The site on the LPS export ABC transporter periplasmic protein LptC poses a mixed chemical problem. A strand edge offers backbone groups that need hydrogen-bond partners, while the surface around it, including a helix near the chain's end, intersperses greasy side chains with charged ones. A binder has to cover the former without stranding the latter away from water.

The target sequence is: MIRLFYLLFCLPMVIMGCENDIAAVNELFRAFEPGVEIATDIDMLYSDSALVRVRVQGPTLVRHLDKVKPHDEFPDGLHVDFMEIDGTISSTLDAEHGDRFTRDKKVIVRDNVVLQNTKGEKLETNELIWDELKGEVYTDRFVRITKPDEIILAYGFRANQSFTEYELLKVVAKLKADEFQEELKN

The starting design, a 68-residue minibinder, is: MITITYEDGYFWIEIDDDGIIKSKDLESILKKVKSLIKILINYAEKHSSSFTIEGEDEEGNKFKLKKV

This is the structural model for those sequences.
Amino acid sequence: MIRLFYLLFCLPMVIMGCENDIAAVNELFRAFEPGVEIATDIDMLYSDSALVRVRVQGPTLVRHLDKVKPHDEFPDGLHVDFMEIDGTISSTLDAEHGDRFTRDKKVIVRDNVVLQNTKGEKLETNELIWDELKGEVYTDRFVRITKPDEIILAYGFRANQSFTEYELLKVVAKLKADEFQEELKN
Amino acid sequence: MITITYEDGYFWIEIDDDGIIKSKDLESILKKVKSLIKILINYAEKHSSSFTIEGEDEEGNKFKLKKV
């Protein structure tokens, strides 16, 4: 009777130790969140019919395996090369953050977004949406387009991926006065 | 209405249009603006203070040239 009582009394202390082990296991399980995969030094080539069309590079890719809204995140920035059929780069996109929504085939890039073409034209904005299906880039935010002799400001932008044709809303342009130096000498 | 204003070492071109402007149409407008800037400079040489000049081209585009 008494020996069995001592065995029952020691059993609660073992249960208390198991509770501490369960808390440690739960903390470890949270550290390995299911549905998230991380890769580093990303260099991805997207092709259509064996022709390379887009190259995406970045230091970090975080893949969110959410069943409702799966997406890839570039928390440390990305660089994108848009390619023509002949494999030449027609334009580039750089940003400090990006999200690729795999089901929608849309990329949203944020923070110091820069889109450039081969003609020395540069677009800067805080947010840009790339529609992979339509091959379009667009924003409803403020944009600055810099050309050799011109600066164009707008609150809305849409272009093809090569950044050779674009549309603007609420346009203000700036021309450098030194382009007209002969007329300005008086 | 297209307003051309000289300020701070730049010519500022405001296009008062709520519609979408295609890059080729903007290029055409800015080419016309560069020609009108020569008129603005010549007129400014004859006037000592701020001014406004208004006009319209053959296509119905309205222009306003300002010196502040």

All structures and outcomes here come from computation, and no affinity has been measured.

In the starting model, the binder's second strand pairs with the target's edge: binder G9, F11 and I13 form backbone hydrogen bonds with target A177, L175 and A173. Binder I21 and S23 add backbone bonds to target L168 and Y166. The binder's helix lies alongside, setting L26 and L30 against the target's strands and K34, I37, K38 and I41 against its helix. Each variant is made from, and compared with, the best design so far, called the template.

The first variant combines I15T in the binder's second strand with I41V in its helix, and predicted affinity falls. Position 15 only grazes target V171 with either side chain. I41 rests against target F180, E183 and L184, whereas the shorter valine reaches only L184, and binder K34 also loses touch with F180. Thinner coverage of the target helix is a plausible cause, though neither swap is tested alone.

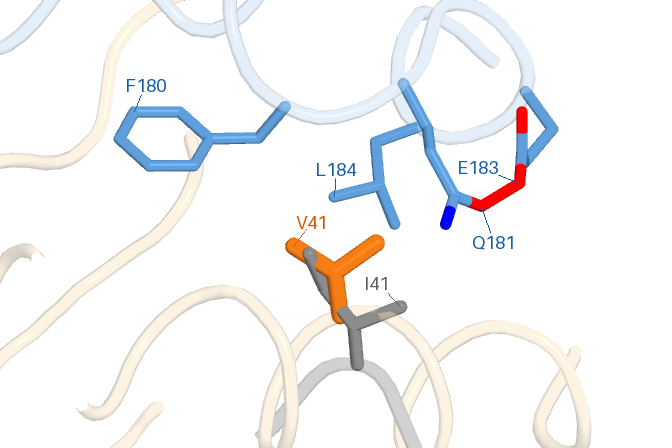
I41V beside target F180, E183 and L184, with the old side chain in gray, the new one in orange and target residues in blue. In every panel, a dashed line is a polar contact in that particular model; the description keeps to bonds found in a majority of the models.

Pairing Y10H in the second strand with E45Q in the helix also lowers predicted affinity. Histidine keeps the tyrosine's contacts with target K174 and K176, though it offers those long side chains a smaller ring. Position 45 leaves target N186 and merely brushes E183 and L184. Farther off, binder L26 and L30 lose their respective contacts with target V171 and A173, suggesting a loosened fit that could stem from either swap.

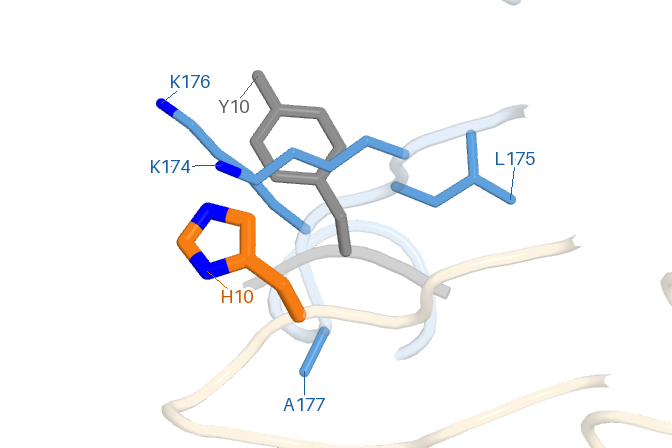
Y10H with target K174, L175, K176 and A177.

With K34R, in the binder's helix, predicted affinity rises. The lysine already forms salt bridges with target E150 and E179 and lies against L175, E179 and F180. Arginine retains all of this and adds a hydrogen bond to the backbone of target D149. Its longer reach and broad guanidinium group probably let it serve more acceptors in this acidic patch. This variant becomes the template.

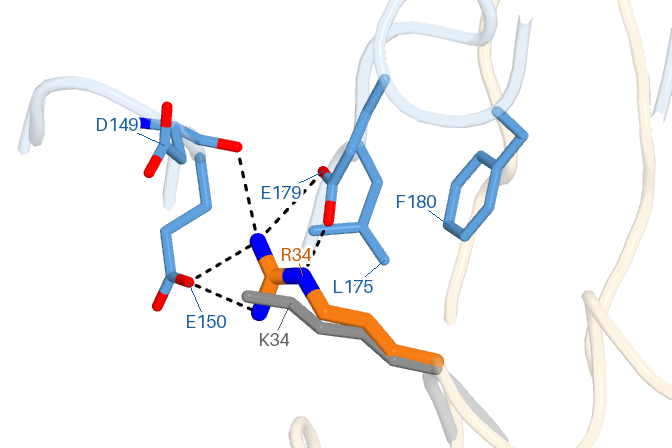
K34R among target D149, E150, L175, E179 and F180.

The helix swap A44I makes predicted affinity fall sharply. Neither alanine nor isoleucine is in steady contact with the target, so the contacts do not explain the loss. A bulky, beta-branched residue may disturb the binder's own packing here.

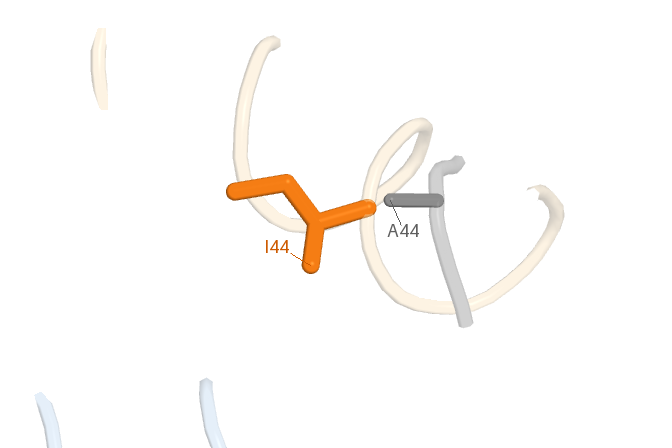
A44I, with the old binder laid onto the new pose and no target residue near enough to draw.

One position along, E45N leaves predicted affinity about the same. In the current template, E45 has no lasting partner on the target. Asparagine hydrogen-bonds to the backbone of target E183 and touches N186, but polar contacts at the tip of the target chain may be worth little more than the water they replace. The template keeps E45.

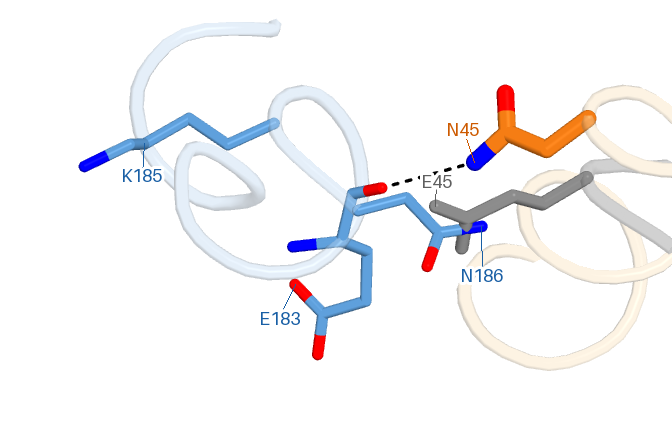
E45N near target E183, K185 and N186.

When the loop swap I20N accompanies R34P in the helix, predicted affinity falls steeply. In the template, I20 lies against target E167 and L169, and R34 ties into target D149, E150 and E179. The variant cannot be placed reliably on the target, so its contacts are unknown. Proline removes the charge and tends to break helices, while asparagine gives up nonpolar surface; either or both could be responsible.

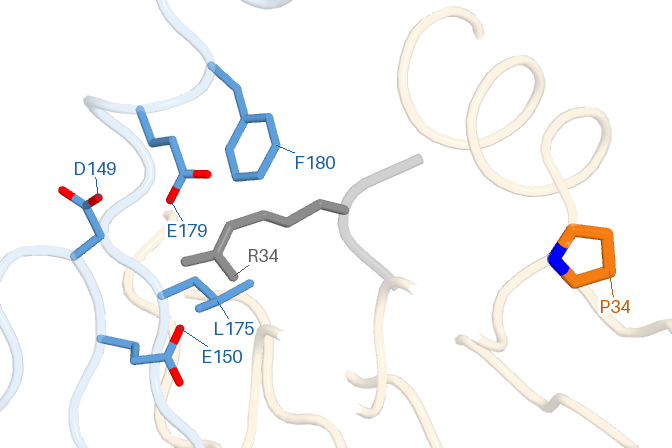
R34P, with the variant laid onto the earlier design's pose beside target D149, E150, E179 and F180.

Predicted affinity holds steady with I21V, in the loop before the binder's helix. Valine preserves both the backbone hydrogen bond to target L168 and the contact with V171, so isoleucine's extra carbon appears dispensable. The swap is not carried forward.

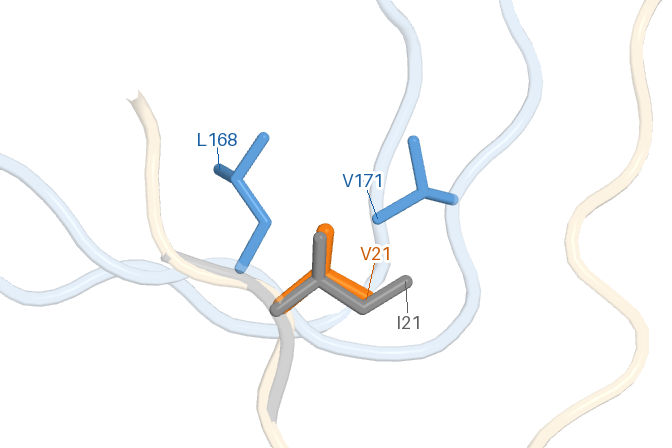
I21V next to target L168 and V171.

Y6A, in the binder's first strand, makes little difference to predicted affinity. The tyrosine touches target A177 in the template, and alanine gives up that contact, while binder E45 picks one up with target N186. The ring seems peripheral to the interface, or its loss is offset. The template is unchanged.

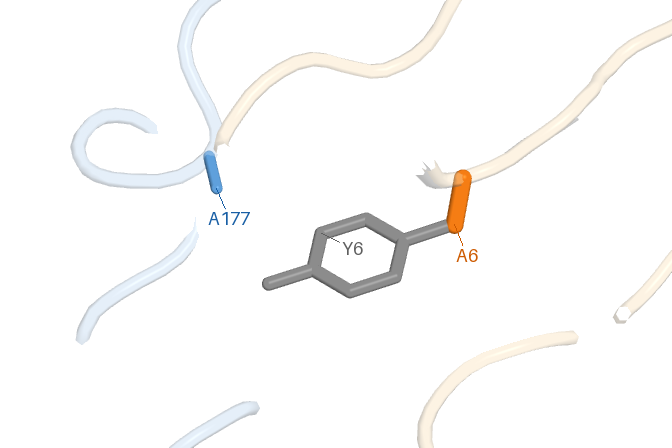
Y6A and target A177.

After F11Q, in the second strand, predicted affinity falls a long way. F11 does double duty, pairing its backbone with target L175 while its ring sits against A177 and F180 of the target helix. With glutamine, no dependable binding arrangement emerges. Glutamine could in principle make the same backbone bond, which points to the missing hydrophobic ring as the likely cause.

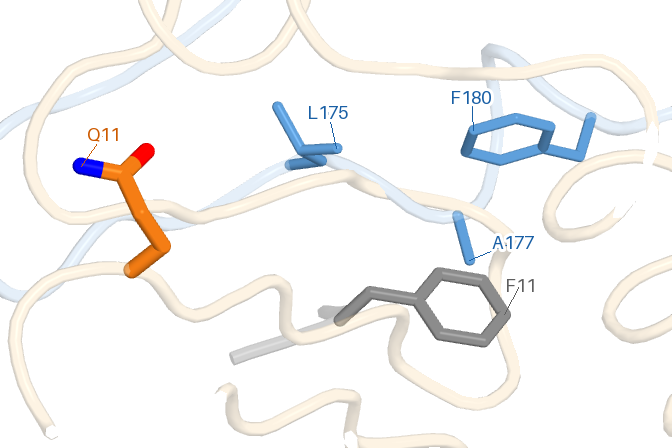
F11Q, with the variant laid onto the earlier design's pose by target L175, A177 and F180.

A variant carrying E14I in the second strand and I37E in the helix shows a large fall in predicted affinity. The binder shifts on the target, and position 14 moves from target V172 to F142. I37 sits against target F180, but glutamate there finds no steady partner. Binder F11, I21 and L30 also lose their respective contacts with target F180, V171 and A173. A charge beside the F180 ring could be costly, or the new isoleucine could favor another placement; the pairing leaves this open.

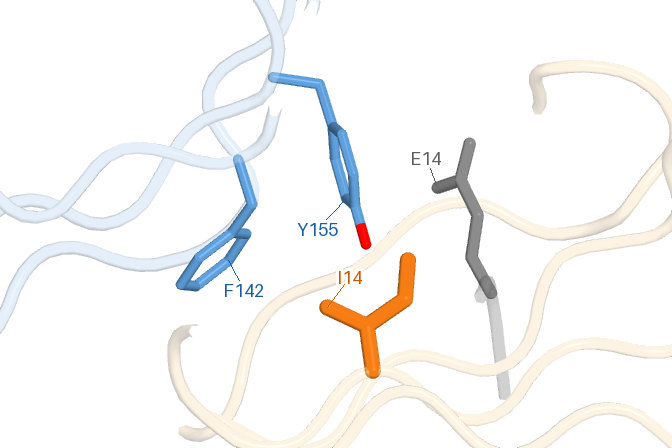
E14I, with the old binder laid onto the new pose near target F142 and Y155.

L26F, early in the binder's helix, sends predicted affinity far down. Leucine nestles against target I152 and V171, whereas the phenylalanine variant yields no trustworthy model of the complex. Both residues are hydrophobic, so the trouble is probably shape: a broad, rigid ring may not fit between the helix and the target's strands.

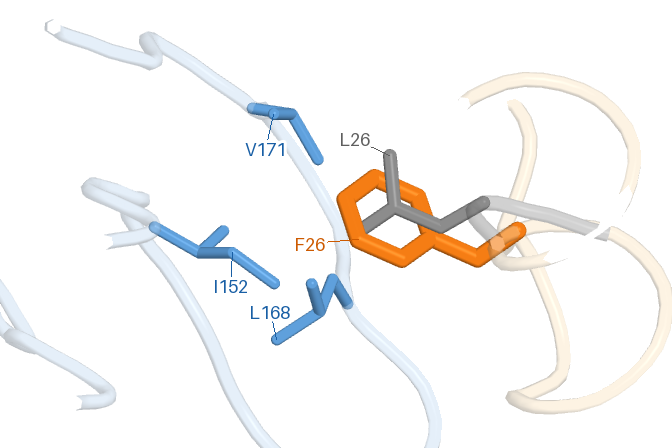
L26F with target I152, L168 and V171.

Back in the second strand, F11L brings a heavy fall in predicted affinity. Leucine only skims target K174 and L175, and the ring's contacts with A177 and F180 are gone, along with the backbone bond to L175. Taken with F11Q, this suggests that greasiness alone is insufficient. The reach and flat face of phenylalanine may be what seats this end of the strand.

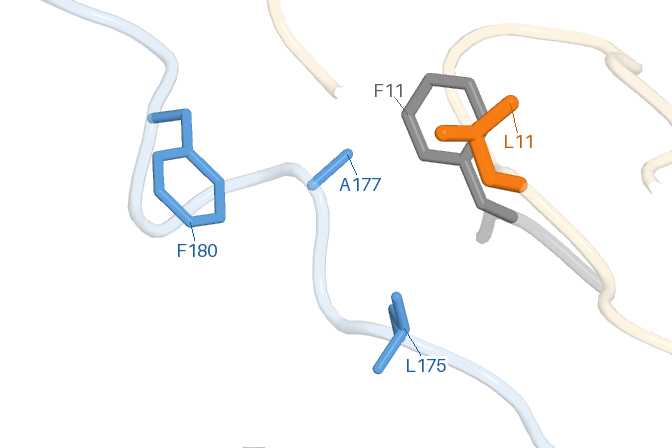
F11L beside target L175, A177 and F180.

Predicted affinity falls greatly with the single helix swap R34Q. Arginine's network with target D149, E150 and E179 gives way to a complex too uncertain to interpret. Glutamine suits helices and can donate hydrogen bonds, but it cannot form salt bridges. Since lysine and arginine both support the modelled interface, positive charge is the likely requirement.

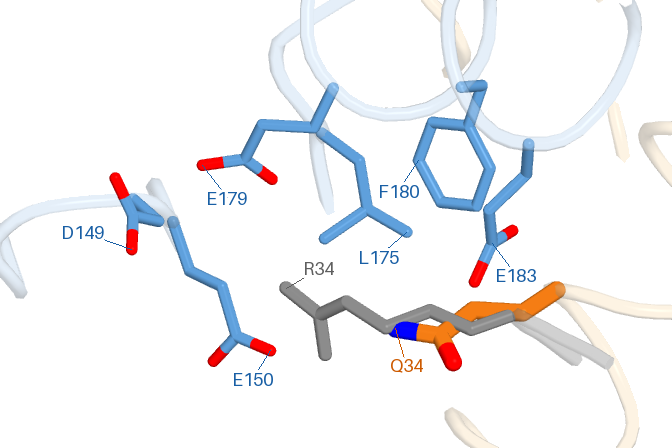
R34Q among target D149, E150, L175, E179, F180 and E183.

W12Y in the second strand comes together with L65F in the fourth, and predicted affinity rises. Tyrosine lies against target K174 just as tryptophan does, and position 65 has no steady target contact before or after. The contacts therefore offer no explanation. A subtle change in the binder's own packing is possible, but neither swap can be credited alone. Both join R34 in the new template.

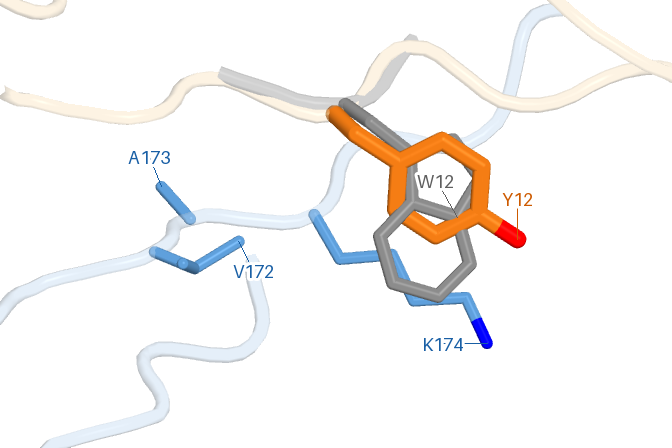
W12Y alongside target V172, A173 and K174.

On this template, the helix swap K38R leaves predicted affinity essentially level. Lysine touches target F180 and E183; arginine keeps those contacts and adds salt bridges to E179 and E183. The same exchange helps at position 34, but here the new ion pairs may only repay the cost of shedding water, and E179 already has binder R34 as a partner. K38 stays.

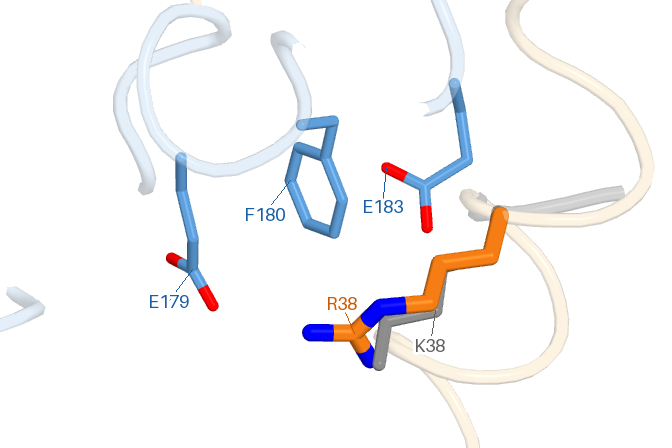
K38R facing target E179, F180 and E183.

There is no appreciable change in predicted affinity with S23K, at the start of the binder's helix. The backbone pairing and packing with target Y166 survive. Lysine trades serine's additional hydrogen bond to the Y166 backbone for one to the backbone of target T164, and it forms a salt bridge with target E121. Binder E27 also gains a salt bridge to target K147. The cost of ordering flexible side chains may cancel these gains, and the template retains serine.

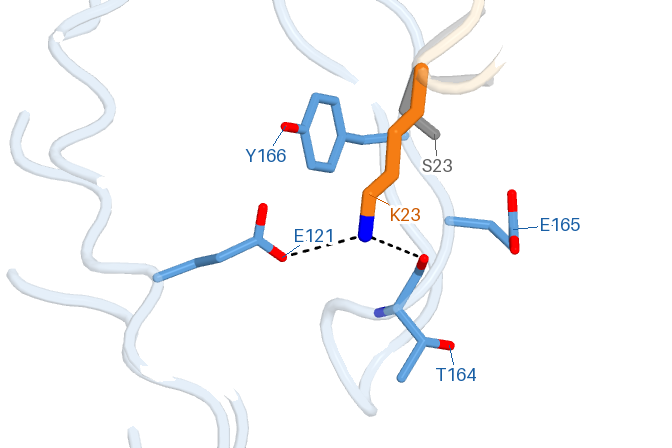
S23K with target E121, T164, E165 and Y166.

I37Y, in the helix, causes predicted affinity to fall sharply. Isoleucine contacts target F180, but tyrosine makes no stable contact with the target. Binder L30 also parts from target A173, and R34 loses both its packing and its salt bridge with target E179. The larger ring seems to unseat its neighbors. Together with the earlier variant containing I37E, this suggests a preference for a compact nonpolar residue.

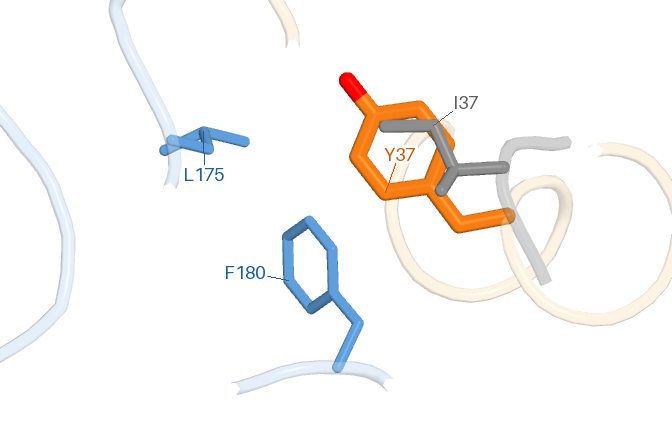
I37Y near target L175 and F180.

With the loop swap I21Q, predicted affinity is about unchanged. Glutamine, like isoleucine and valine, bonds through its backbone to target L168 and touches V171. Tolerance of such different side chains implies that this position contributes mainly through its backbone. The template keeps I21.

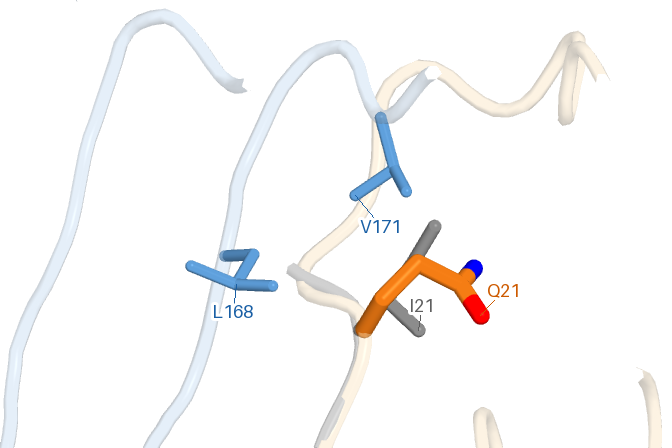
I21Q beside target L168 and V171.

The best design overall carries W12Y, K34R and L65F. Its interface is modelled with confidence, and its predicted affinity is far above that of the start. Its sequence is: MITITYEDGYFYIEIDDDGIIKSKDLESILKKVRSLIKILINYAEKHSSSFTIEGEDEEGNKFKFKKV

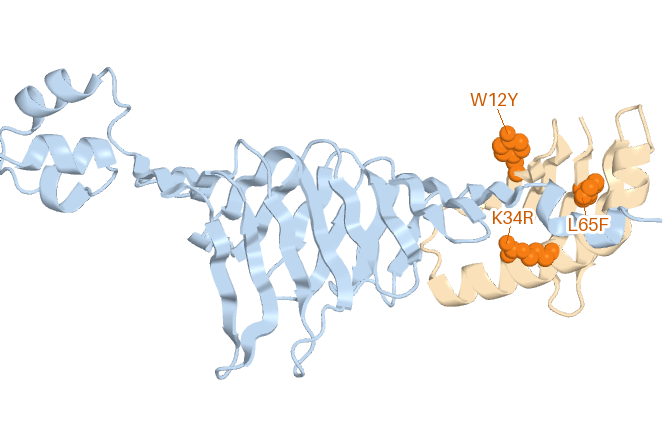
The whole final complex, with the target in pale blue, the binder in pale orange and the side chains that differ from the start as orange spheres.

The predictions favor a binder that pairs its backbone with the target's edge, through positions 9, 11, 13, 15, 21 and 23, and supports that pairing with closely fitted side chains. Position 11 does best with phenylalanine against target A177 and F180, position 26 with leucine against target I152 and V171, and position 37 with isoleucine against target F180. Position 34 calls for a long cation between target E150 and E179, preferably arginine, which also reaches the D149 backbone. Binder Y12 and F65 are favored as a pair, and the case for keeping Y10, I15, I20 and I41 rests only on combined swaps.

The predictions argue against removing the ring at binder position 11, neutralizing 34, introducing rings at 26 or 37, and replacing A44 with isoleucine. Positions 6, 21, 23, 38 and 45 tolerate the single swaps tried, but extra salt bridges or hydrogen bonds at 23, 38 and 45 bring no clear predicted gain. Hydrophobic fit and the positive charge at position 34 appear to matter more.